Editing a minibinder against a bacterial hydrolase, one trial at a time

The target is 2-hydroxy-6-oxo-6-phenylhexa-2,4-dienoate hydrolase, from Alphaproteobacteria.

Target sequence: MERMEIEGIALDLDISGKGPPLLYLPAESYGHLHIPFLDGLSGSWTVYAPRHPGFDGRTPPDDFRRVEDLAYLYLDLLDALNLDRVVLLGASFGGWIAMEMAIRERSRLSALGLIAPVGVKLSSREERDFTDIFAAPEPENLKILFADKVPEYAAFSDDEMTQAGLGKQYLAYYGWKPYLHNPSLARWLHRINVPTQLVWGRSDGFVGLDYGKRLASRIPNAKLDVLPNTGHYPQIEKTAETVSLLTNGPCAAP

Starting binder sequence: MKLLERLLRRLRRNKKTRDEKRFSLLDAISELFREFKKDNPDGDWDEVTEAARELFKEFRKMA

Folding the sequences together gives this model.
């Protein structure tokens, strides 16, 4: 675990593996359940995995509030690490940040990977794109998020549960209103100029597959891969399959 | 604030299984955001952050 400071923001960065660079932007929750996925990626790439400000337990500065701020922070991270030809991979909340980066960064990315991202408004104002996971009781949320292998919270350590709490807290901090999207992001998706791979669970109850199909149609060079009997976190429920899709798809090392 | 005291009281109840205690933490976080922002739509995030910190502290005491 490396610790950096970028524009006055402390950033914990995990670096693993050898190969072309991959910047992995984490999902909002279940970091400990993602470890096998990151290990799988490190077989093909040098994986750079930051902890998003707030989700690391540090309070972000007062003027650091929007997903766009995270996007600029990680653009500065590319500068600080002198990275080029980077595969940018984001899951869920991290996928939102990844899209905000990819519409801005037109030269340093080699590919974009998105695992069930939030962030883009695709429905009418009267329809929601994402299930309200702040309104439902948490046992119901587990059924919304996972299809096959549902985590048992009794098995989580107290630190892992605190991390889950921070996940909900900072998902709300960055994405409270409008709920988990930037209203203008859809307008700018055409700017993504790299091969793009979307990975979706067929049974995702948080961000449904129909949304994923519509998102793929808005990105110029997108391929949508769908995993059966899989919820919102393919990288957790179908880890080997998800790694294989990424290593053999548009994100594959040249 | 009265919301935080209510949430802390619910978190402290002794008749919970290990799963139920963990669900209660996440339910409390969700309710904190729904109710606080309902009353304070432009409210100070520092207050919400501090309230969440108190919920985490209480959860960890319960082990």
């Amino acid at each position: 675990m490396e610790r950096m400071e970028i524009e006055g923001i402390a950033l914990d960065l995990d670096i693993s593996g050898k190969g072309p660079p991959l910047l992995y932007l984490p999902a909002e929750s279940y970091g400990h359940l993602h470890i096998p996925f990151l290990d799988g990626l490190s077989g093909s790439w040098t994986v750079y995995a930051p902890r998003h400000p707030g989700f690391d337990g540090r309070t972000p500065p007062d003027d650091f509030r929007r997903v766009e701020d995270l996007a600029y922070l990680y653009l500065d991270l590319l500068d600080a690490l002198n990275l080029d030809r980077v595969v940018l991979l984001g899951a869920s909340f991290g996928g939102w940040i990844a899209m905000e980066m990819a519409i801005r960064e037109r030269s340093r990315l080699s590919a974009l990977g998105l695992i069930a991202p939030v962030g883009v408004k695709l429905s009418s104002r009267e329809e929601r794109d994402f299930t309200d996971i702040f309104a439902a009781p948490e046992p119901e949320n587990l059924k919304i998020l996972f299809a096959d292998k549902v985590p048992e919270y009794a098995a989580f350590s107290d630190d892992e549960m605190t991390q889950a709490g921070l996940g909900k807290q900072y998902l709300a901090y960055y994405g409270w209103k409008p709920y988990l999207h930037n209203p203008s992001l859809a307008r700018w998706l055409h700017r993504i100029n790299v091969p793009t791979q979307l990975v979706w669970g067929r049974s995702d109850g948080f961000v449904g597959l129909d949304y994923g199909k519509r998102l793929a149609s808005r990105i110029p060079n997108a391929k949508l891969d769908v995993l059966p009997n899989t919820g919102h976190y393919p990288q957790i429920e179908k880890t080997a399959e998800t790694v294989s899709l990424l290593t053999n798809g548009p994100c594959a090392a040249p | 604030m009265k919301l935080l005291e209510r949430l802390l009281r619910r978190l402290r109840r002794n008749k919970k299984t290990r799963d139920e205690k963990r669900f209660s933490l996440l339910d409390a976080i969700s309710e904190l955001f729904r109710e606080f922002k309902k009353d304070n739509p432009d409210g100070d995030w520092d207050e919400v952050t501090e309230a969440a910190r108190e919920l985490f502290k209480e959860f960890r005491k319960m082990a």

The structures here are computed, not measured, and so is every effect on binding, judged from how a structure prediction model scored the interface.

1. The first variant is R22S + R60H + A63S, made on the starting design, which serves as the current lead. Binder Arg22, on helix 2, hydrogen-bonds to the backbone of target Tyr153 and Phe156, lies against Tyr153 and Met161, and forms a salt bridge with Asp158. Binder Arg60, on helix 3, pairs with target Asp159 and hydrogen-bonds to Thr162. Binder Ala63, at the chain end, only grazes Asp158. Predicted binding after R22S + R60H + A63S is much weaker, and the lead stays as it was. The model gives no dependable placement for the new side chains, so there are no new contacts to read. Losing two positive charges beside target acids is a plausible cause, but the edits cannot be separated.

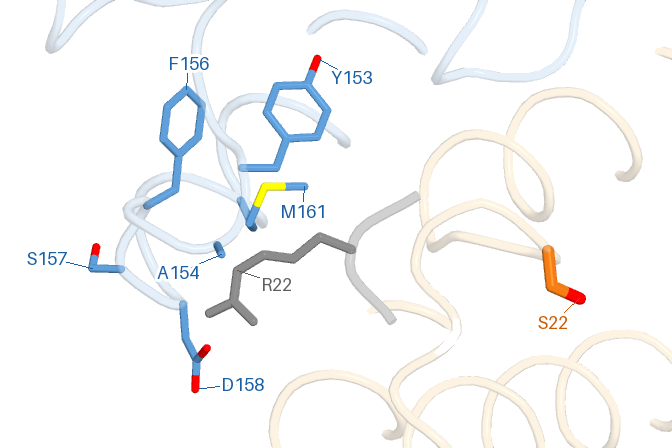
Close-up of R22S laid onto the earlier design's pose, with the old side chain gray, the new one orange and target residues Tyr153, Ala154, Phe156, Ser157, Asp158 and Met161 blue. In every panel, a dashed line is a polar contact in that particular model; some don't hold up in repeat predictions, and the text doesn't count them.

2. The next variant is R18K. Binder Arg18, near the start of helix 2, hydrogen-bonds to the backbone of target Ala154 and Phe156 and rests on Ala154. In the R18K variant, the bond with the target is predicted to be about as strong as in the current lead, which is kept. Lys18 still rests on Ala154 but loses the hydrogen bonds. Both side chains are long and positively charged, which may be why the swap is tolerated.

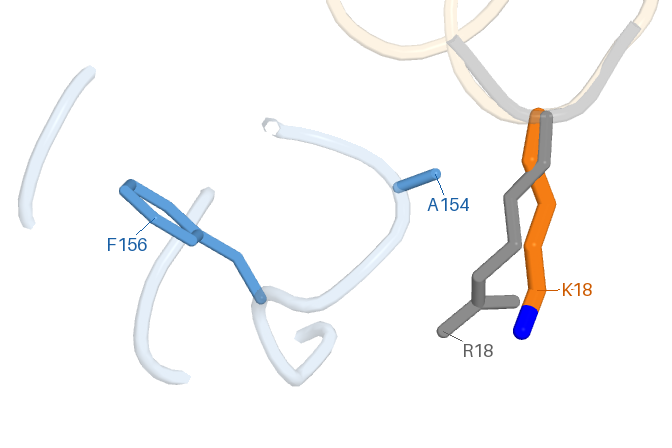
Close-up of R18K beside target residues Ala154 and Phe156.

3. Here I29S + W45F is examined. Binder Ile29, on helix 2, sits against target Lys168. Binder Trp45, on helix 3, spreads over target Arg65, Ala172, Tyr173 and Trp176. Binding to the target is predicted to be greatly diminished by the pair, and the lead is unchanged. Neither new side chain is placed reliably, so the contacts cannot explain the result. Both edits shrink an oily side chain, which may cost buried surface, though the share of each is unknown.

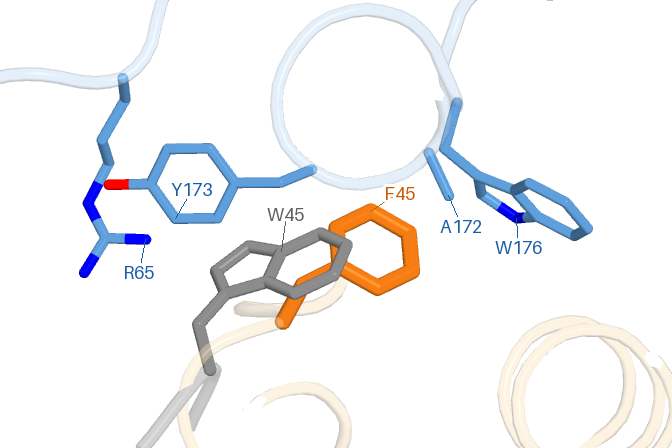
Close-up of W45F beside target residues Arg65, Ala172, Tyr173 and Trp176.

4. The D19E variant changes one acid for another. Binder Asp19, on helix 2, hydrogen-bonds to the backbone of target Ala154 and touches that residue. In the D19E variant, recognition of the target is predicted to be better, and D19E joins the current lead. Glu19 still touches Ala154, but the hydrogen bond is gone. The charge is kept on a slightly longer side chain; the contacts themselves do not explain the gain.

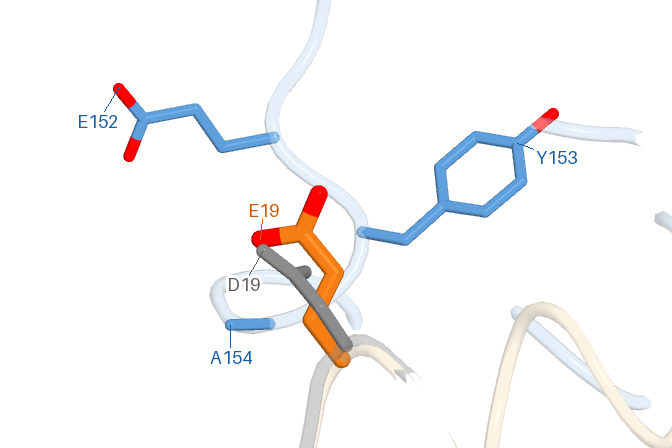
Close-up of D19E beside target residues Glu152, Tyr153 and Ala154.

5. In the L26T variant, the edit falls mid-helix 2, where binder Leu26 nestles among target Glu138, Tyr153, Met161 and Ala164. The likely effect of L26T, by prediction, is that binding gets weaker, so Leu26 stays. Thr26 keeps Glu138 and Ala164 but loses Tyr153 and Met161. Threonine is shorter and more polar than leucine, which probably suits this largely oily pocket less well.

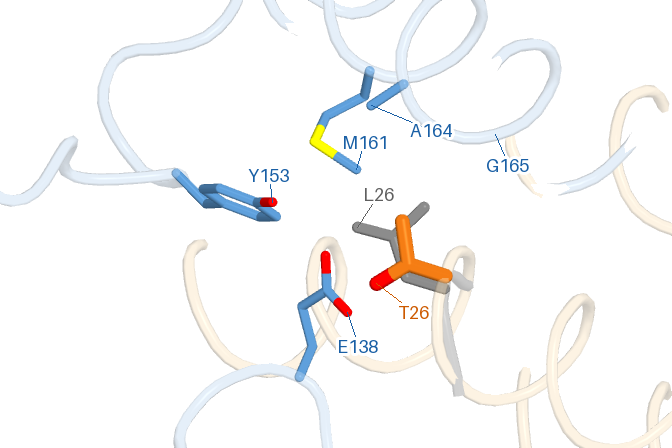
Close-up of L26T beside target residues Glu138, Tyr153, Met161, Ala164 and Gly165.

6. The next variant is E19Q + F23D, both on helix 2. In the lead, binder Glu19 touches target Ala154, while binder Phe23 lies against Glu138, Pro139, Leu142 and Tyr153. Predicted binding after E19Q + F23D is much weaker, and the lead stands. Gln19 gains hydrogen bonds to the backbone of Tyr153 and Ala154 and rests on Tyr153. Asp23 keeps only Glu138 and Pro139. A likely contributor is the negative charge placed beside Glu138 in place of an aromatic ring, though the two edits were tried together.

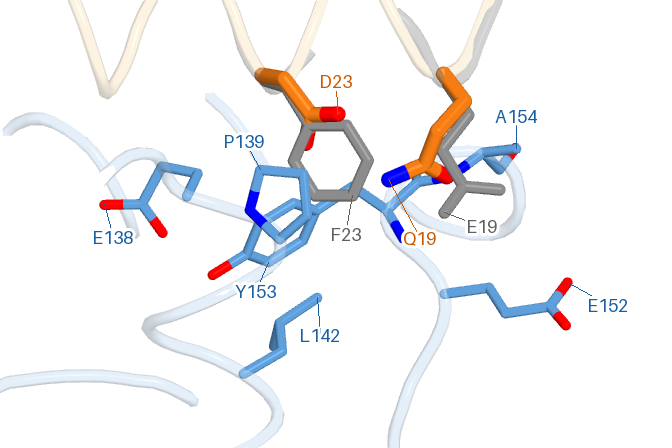
Close-up of F23D and E19Q beside target residues Glu138, Pro139, Leu142, Glu152, Tyr153 and Ala154.

7. The E19N + R34E + A52P variant spans two helices. Binder Glu19 touches target Ala154; binder Arg34, late in helix 2, hydrogen-bonds to the backbone of Phe134 and covers that residue; binder Ala52, on helix 3, meets Gln169. In the E19N + R34E + A52P variant, the bond with the target is predicted to be weaker than in the current lead, which is retained. Asn19 hydrogen-bonds to Glu152 and to the backbone of Ala154, and Pro52 still meets Gln169. Glu34 stays on Phe134 but now sits near target Asp132. Repulsion between those like charges is a reasonable suspect, not an isolated cause.

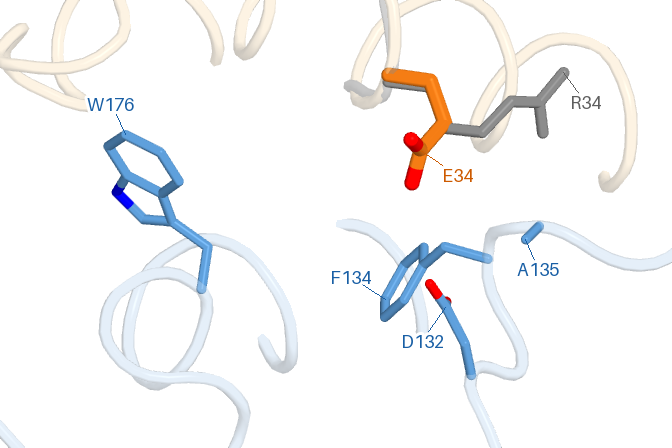
Close-up of R34E beside target residues Asp132, Phe134, Ala135 and Trp176.

8. Here F33S is examined. Binder Phe33, on helix 2, lies against target Gln169, Ala172 and Trp176. Binding to the target is predicted to be essentially unaffected by it, and the lead keeps Phe33. Ser33 loses all those neighbors and touches Phe134 instead, while binder Glu19 gains hydrogen bonds to the backbone of Tyr153 and Ala154. Those gains may offset the lost aromatic surface.

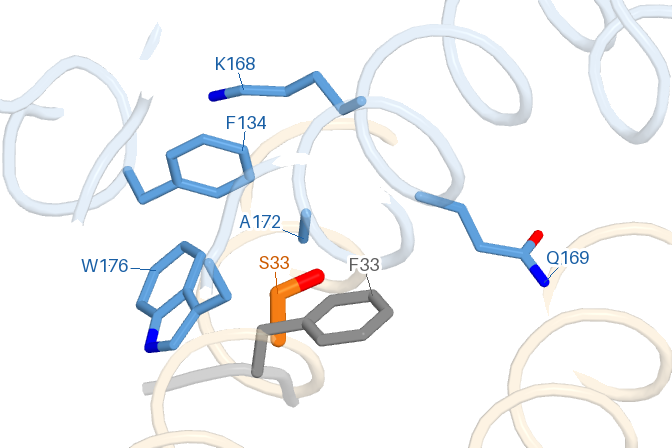
Close-up of F33S beside target residues Phe134, Lys168, Gln169, Ala172 and Trp176.

9. The R22I variant tests binder position 22 alone. In the lead, Arg22 bonds to the backbone of target Tyr153 and Phe156, pairs with Asp158, and covers Tyr153 and Met161. In the R22I variant, recognition of the target is predicted to be far poorer, and Arg22 stays. Ile22 touches Tyr153, Met161 and Ala164, and binder Arg18 takes up a salt bridge with Asp158 while losing its bond to the Ala154 backbone. An oily side chain with no polar group may sit badly beside the charged Asp158.

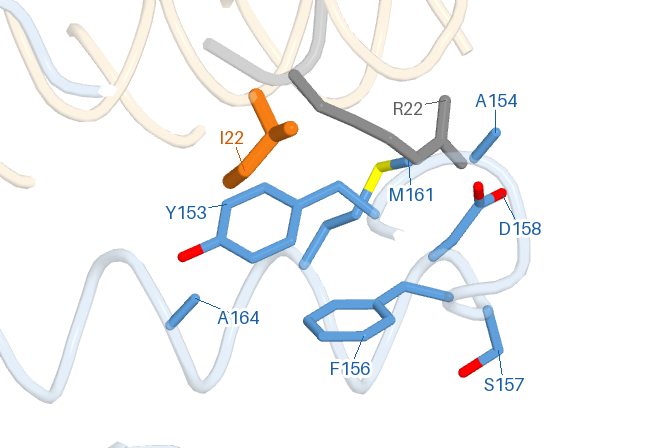
Close-up of R22I beside target residues Tyr153, Ala154, Phe156, Ser157, Asp158, Met161 and Ala164.

10. The next variant is L25A + D46N + T49D. Binder Leu25, on helix 2, lightly meets target Met161. On helix 3, binder Asp46 lies near the like-charged Asp62, and binder Thr49 brushes Thr59, Gln169 and Tyr170. The likely effect of L25A + D46N + T49D, by prediction, is that binding gets much weaker; the lead is unchanged. Ala25 has no steady contact, Asn46 lightly touches Asp62 and Arg65, and Asp49 rests on Tyr173. Elsewhere, binder Trp45 loses Tyr173 and binder Phe59 loses Asp158. Reduced aromatic contact may contribute, but no single edit can be blamed.

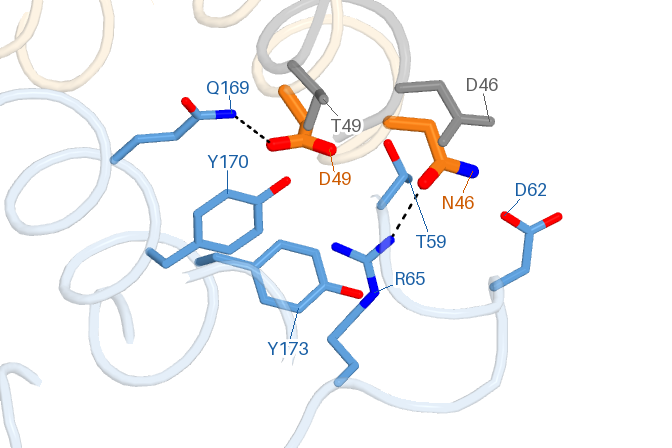
Close-up of T49D and D46N beside target residues Thr59, Asp62, Arg65, Gln169, Tyr170 and Tyr173.

11. The K37F + D39N + F56Y variant follows. Binder Lys37, late in helix 2, lies on target Trp176; binder Asp39 has no steady target contact; binder Phe56, on helix 3, sits against Thr162, Gly165 and Leu166. Predicted binding after K37F + D39N + F56Y is stronger, and all three edits enter the current lead. Phe37 remains on Trp176, now as an aromatic partner. Tyr56 keeps its neighbors and adds hydrogen bonds to Gln169 and to the backbone of Gly165 and Leu166. These changes plausibly help, but the trial does not say which matters.

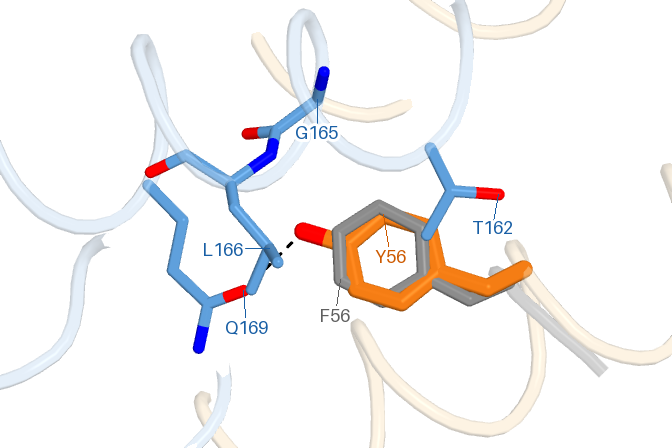
Close-up of F56Y beside target residues Thr162, Gly165, Leu166 and Gln169.

12. The R34K + Y56F variant revisits two positions. In the lead, binder Arg34 lies on target Phe134 and Ala135, and binder Tyr56 has the contacts and hydrogen bonds just described. In the R34K + Y56F variant, the bond with the target is predicted to be about as strong as in the current lead, which is kept. Lys34 forms a salt bridge with Asp132 and also reaches Trp176. Phe56 loses the hydrogen bonds and Thr162. The new charge pair may compensate for the lost bonds, though the paired edits leave this open.

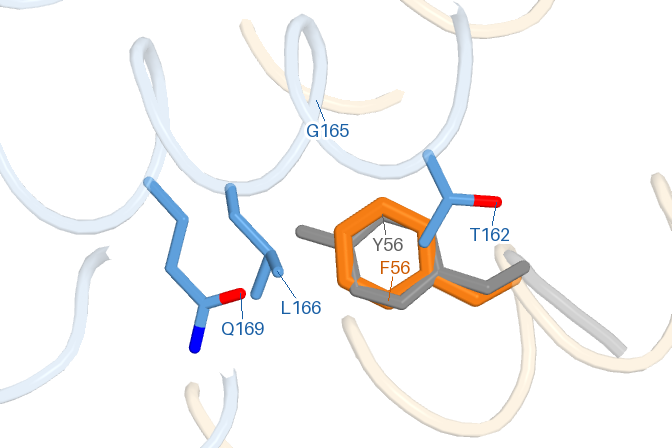
Close-up of Y56F beside target residues Thr162, Gly165, Leu166 and Gln169.

13. Here F33V + F36H is examined, both on helix 2. Binder Phe33 lies against target Gln169, Ala172 and Trp176, while binder Phe36 has no steady target contact. Binding to the target is predicted to be enhanced by the pair, and both edits are carried forward. Val33 keeps Ala172 and Trp176, His36 still touches nothing steadily, and binder Ile29 now meets Lys168 and Gln169. Valine is smaller but still oily, which may let neighboring side chains settle; the contribution of His36 is unclear.

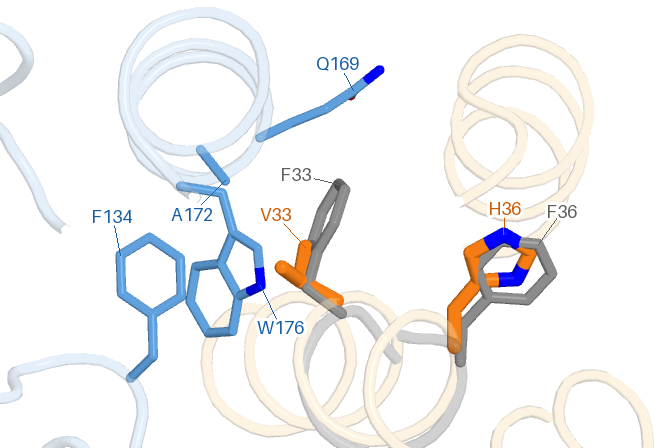
Close-up of F33V and F36H beside target residues Phe134, Gln169, Ala172 and Trp176.

14. The R22S + E31A + K38E variant returns to binder Arg22, which still bonds to the backbone of target Tyr153 and Phe156, pairs with Asp158, and covers Tyr153 and Met161. Binder Glu31 and Lys38 have no steady target contact. In the R22S + E31A + K38E variant, recognition of the target is predicted to be essentially intact, and the lead is unchanged. Ser22 keeps only Tyr153 and Met161. Binder Arg18 now pairs with Asp158 and bonds to the Ser157 backbone, which may make up for the lost charge at position 22.

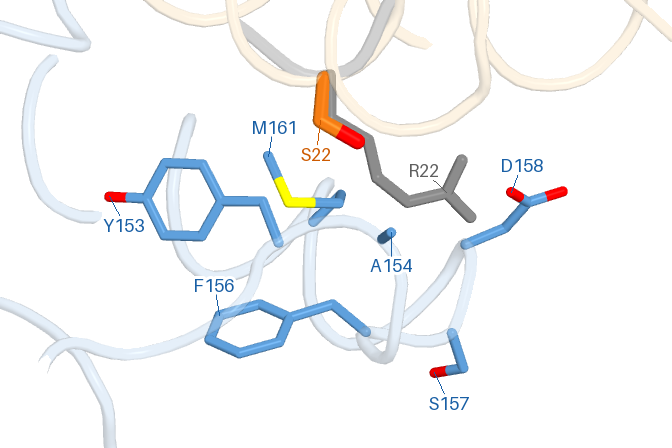
Close-up of R22S, from the variant with E31A and K38E, beside target residues Tyr153, Ala154, Phe156, Ser157, Asp158 and Met161.

15. The R22S + T49V variant pairs the same serine with a change on helix 3. Binder Arg22 has the contacts given above, and binder Thr49 brushes target Thr59, Gln169 and Tyr170. The likely effect of R22S + T49V, by prediction, is that binding gets neither clearly stronger nor weaker, so the lead stays. Ser22 again keeps Tyr153 and Met161, Val49 brushes the same residues as Thr49, and binder Arg18 again pairs with Asp158. That replacement charge pair is again a possible reason.

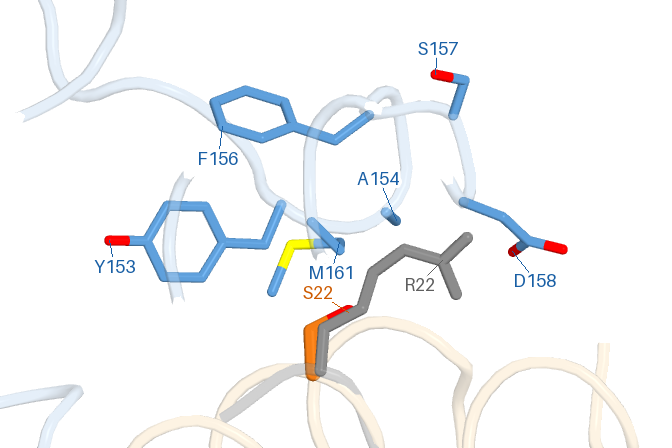
Close-up of R22S, from the variant with T49V, beside target residues Tyr153, Ala154, Phe156, Ser157, Asp158 and Met161.

The overall best is the lead from trial 13, which carries D19E, F33V, F36H, K37F, D39N and F56Y. Its binding is predicted to be far stronger than that of the starting design.

Final binder sequence: MKLLERLLRRLRRNKKTREEKRFSLLDAISELVREHFKNNPDGDWDEVTEAARELYKEFRKMA

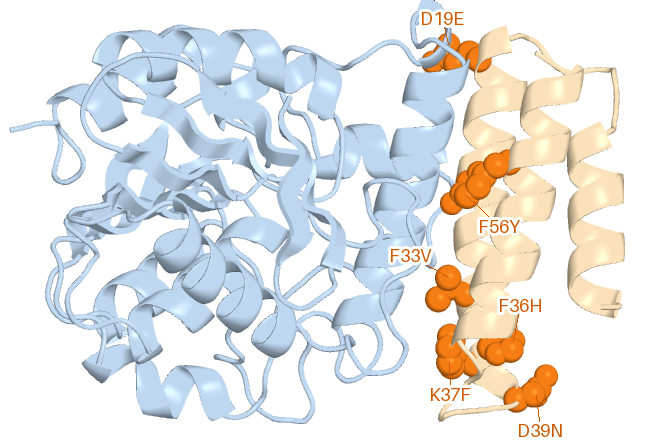
The whole final complex, with the target pale blue, the binder pale orange and the side chains that differ from the start shown as orange spheres.

What this target wants from a binder, as far as the predictions go, is an oily core edged with well-placed charge. The clearest position is 26, where leucine is favored over the shorter, more polar threonine among target Tyr153, Met161 and Ala164. An aromatic at 23 and large oily side chains at 29 and 45 also look favored, though their losses were tested only alongside other edits. Position 33 is more forgiving: serine is tolerated, and valine appears in a better design.

Near target Asp158, a positive charge seems useful. Arginine or lysine serves at 18. At 22, isoleucine is strongly disfavored, while serine is tolerated in the later lead, where Arg18 can pair with Asp158. Arg60, facing Asp159, is best kept, though its loss was never tested alone. At 34, a positive side chain suits the neighborhood of Asp132, and glutamate is a doubtful choice.

Glutamate is favored over aspartate at 19, for reasons the contacts do not show. Phenylalanine at 37, against Trp176, and tyrosine at 56 belong to the best design, but neither is proven essential, and phenylalanine at 56 is tolerated alongside R34K. The main things to avoid are acids beside target acids, as at 23 and 34, and trimming the oily side chains that fill the core.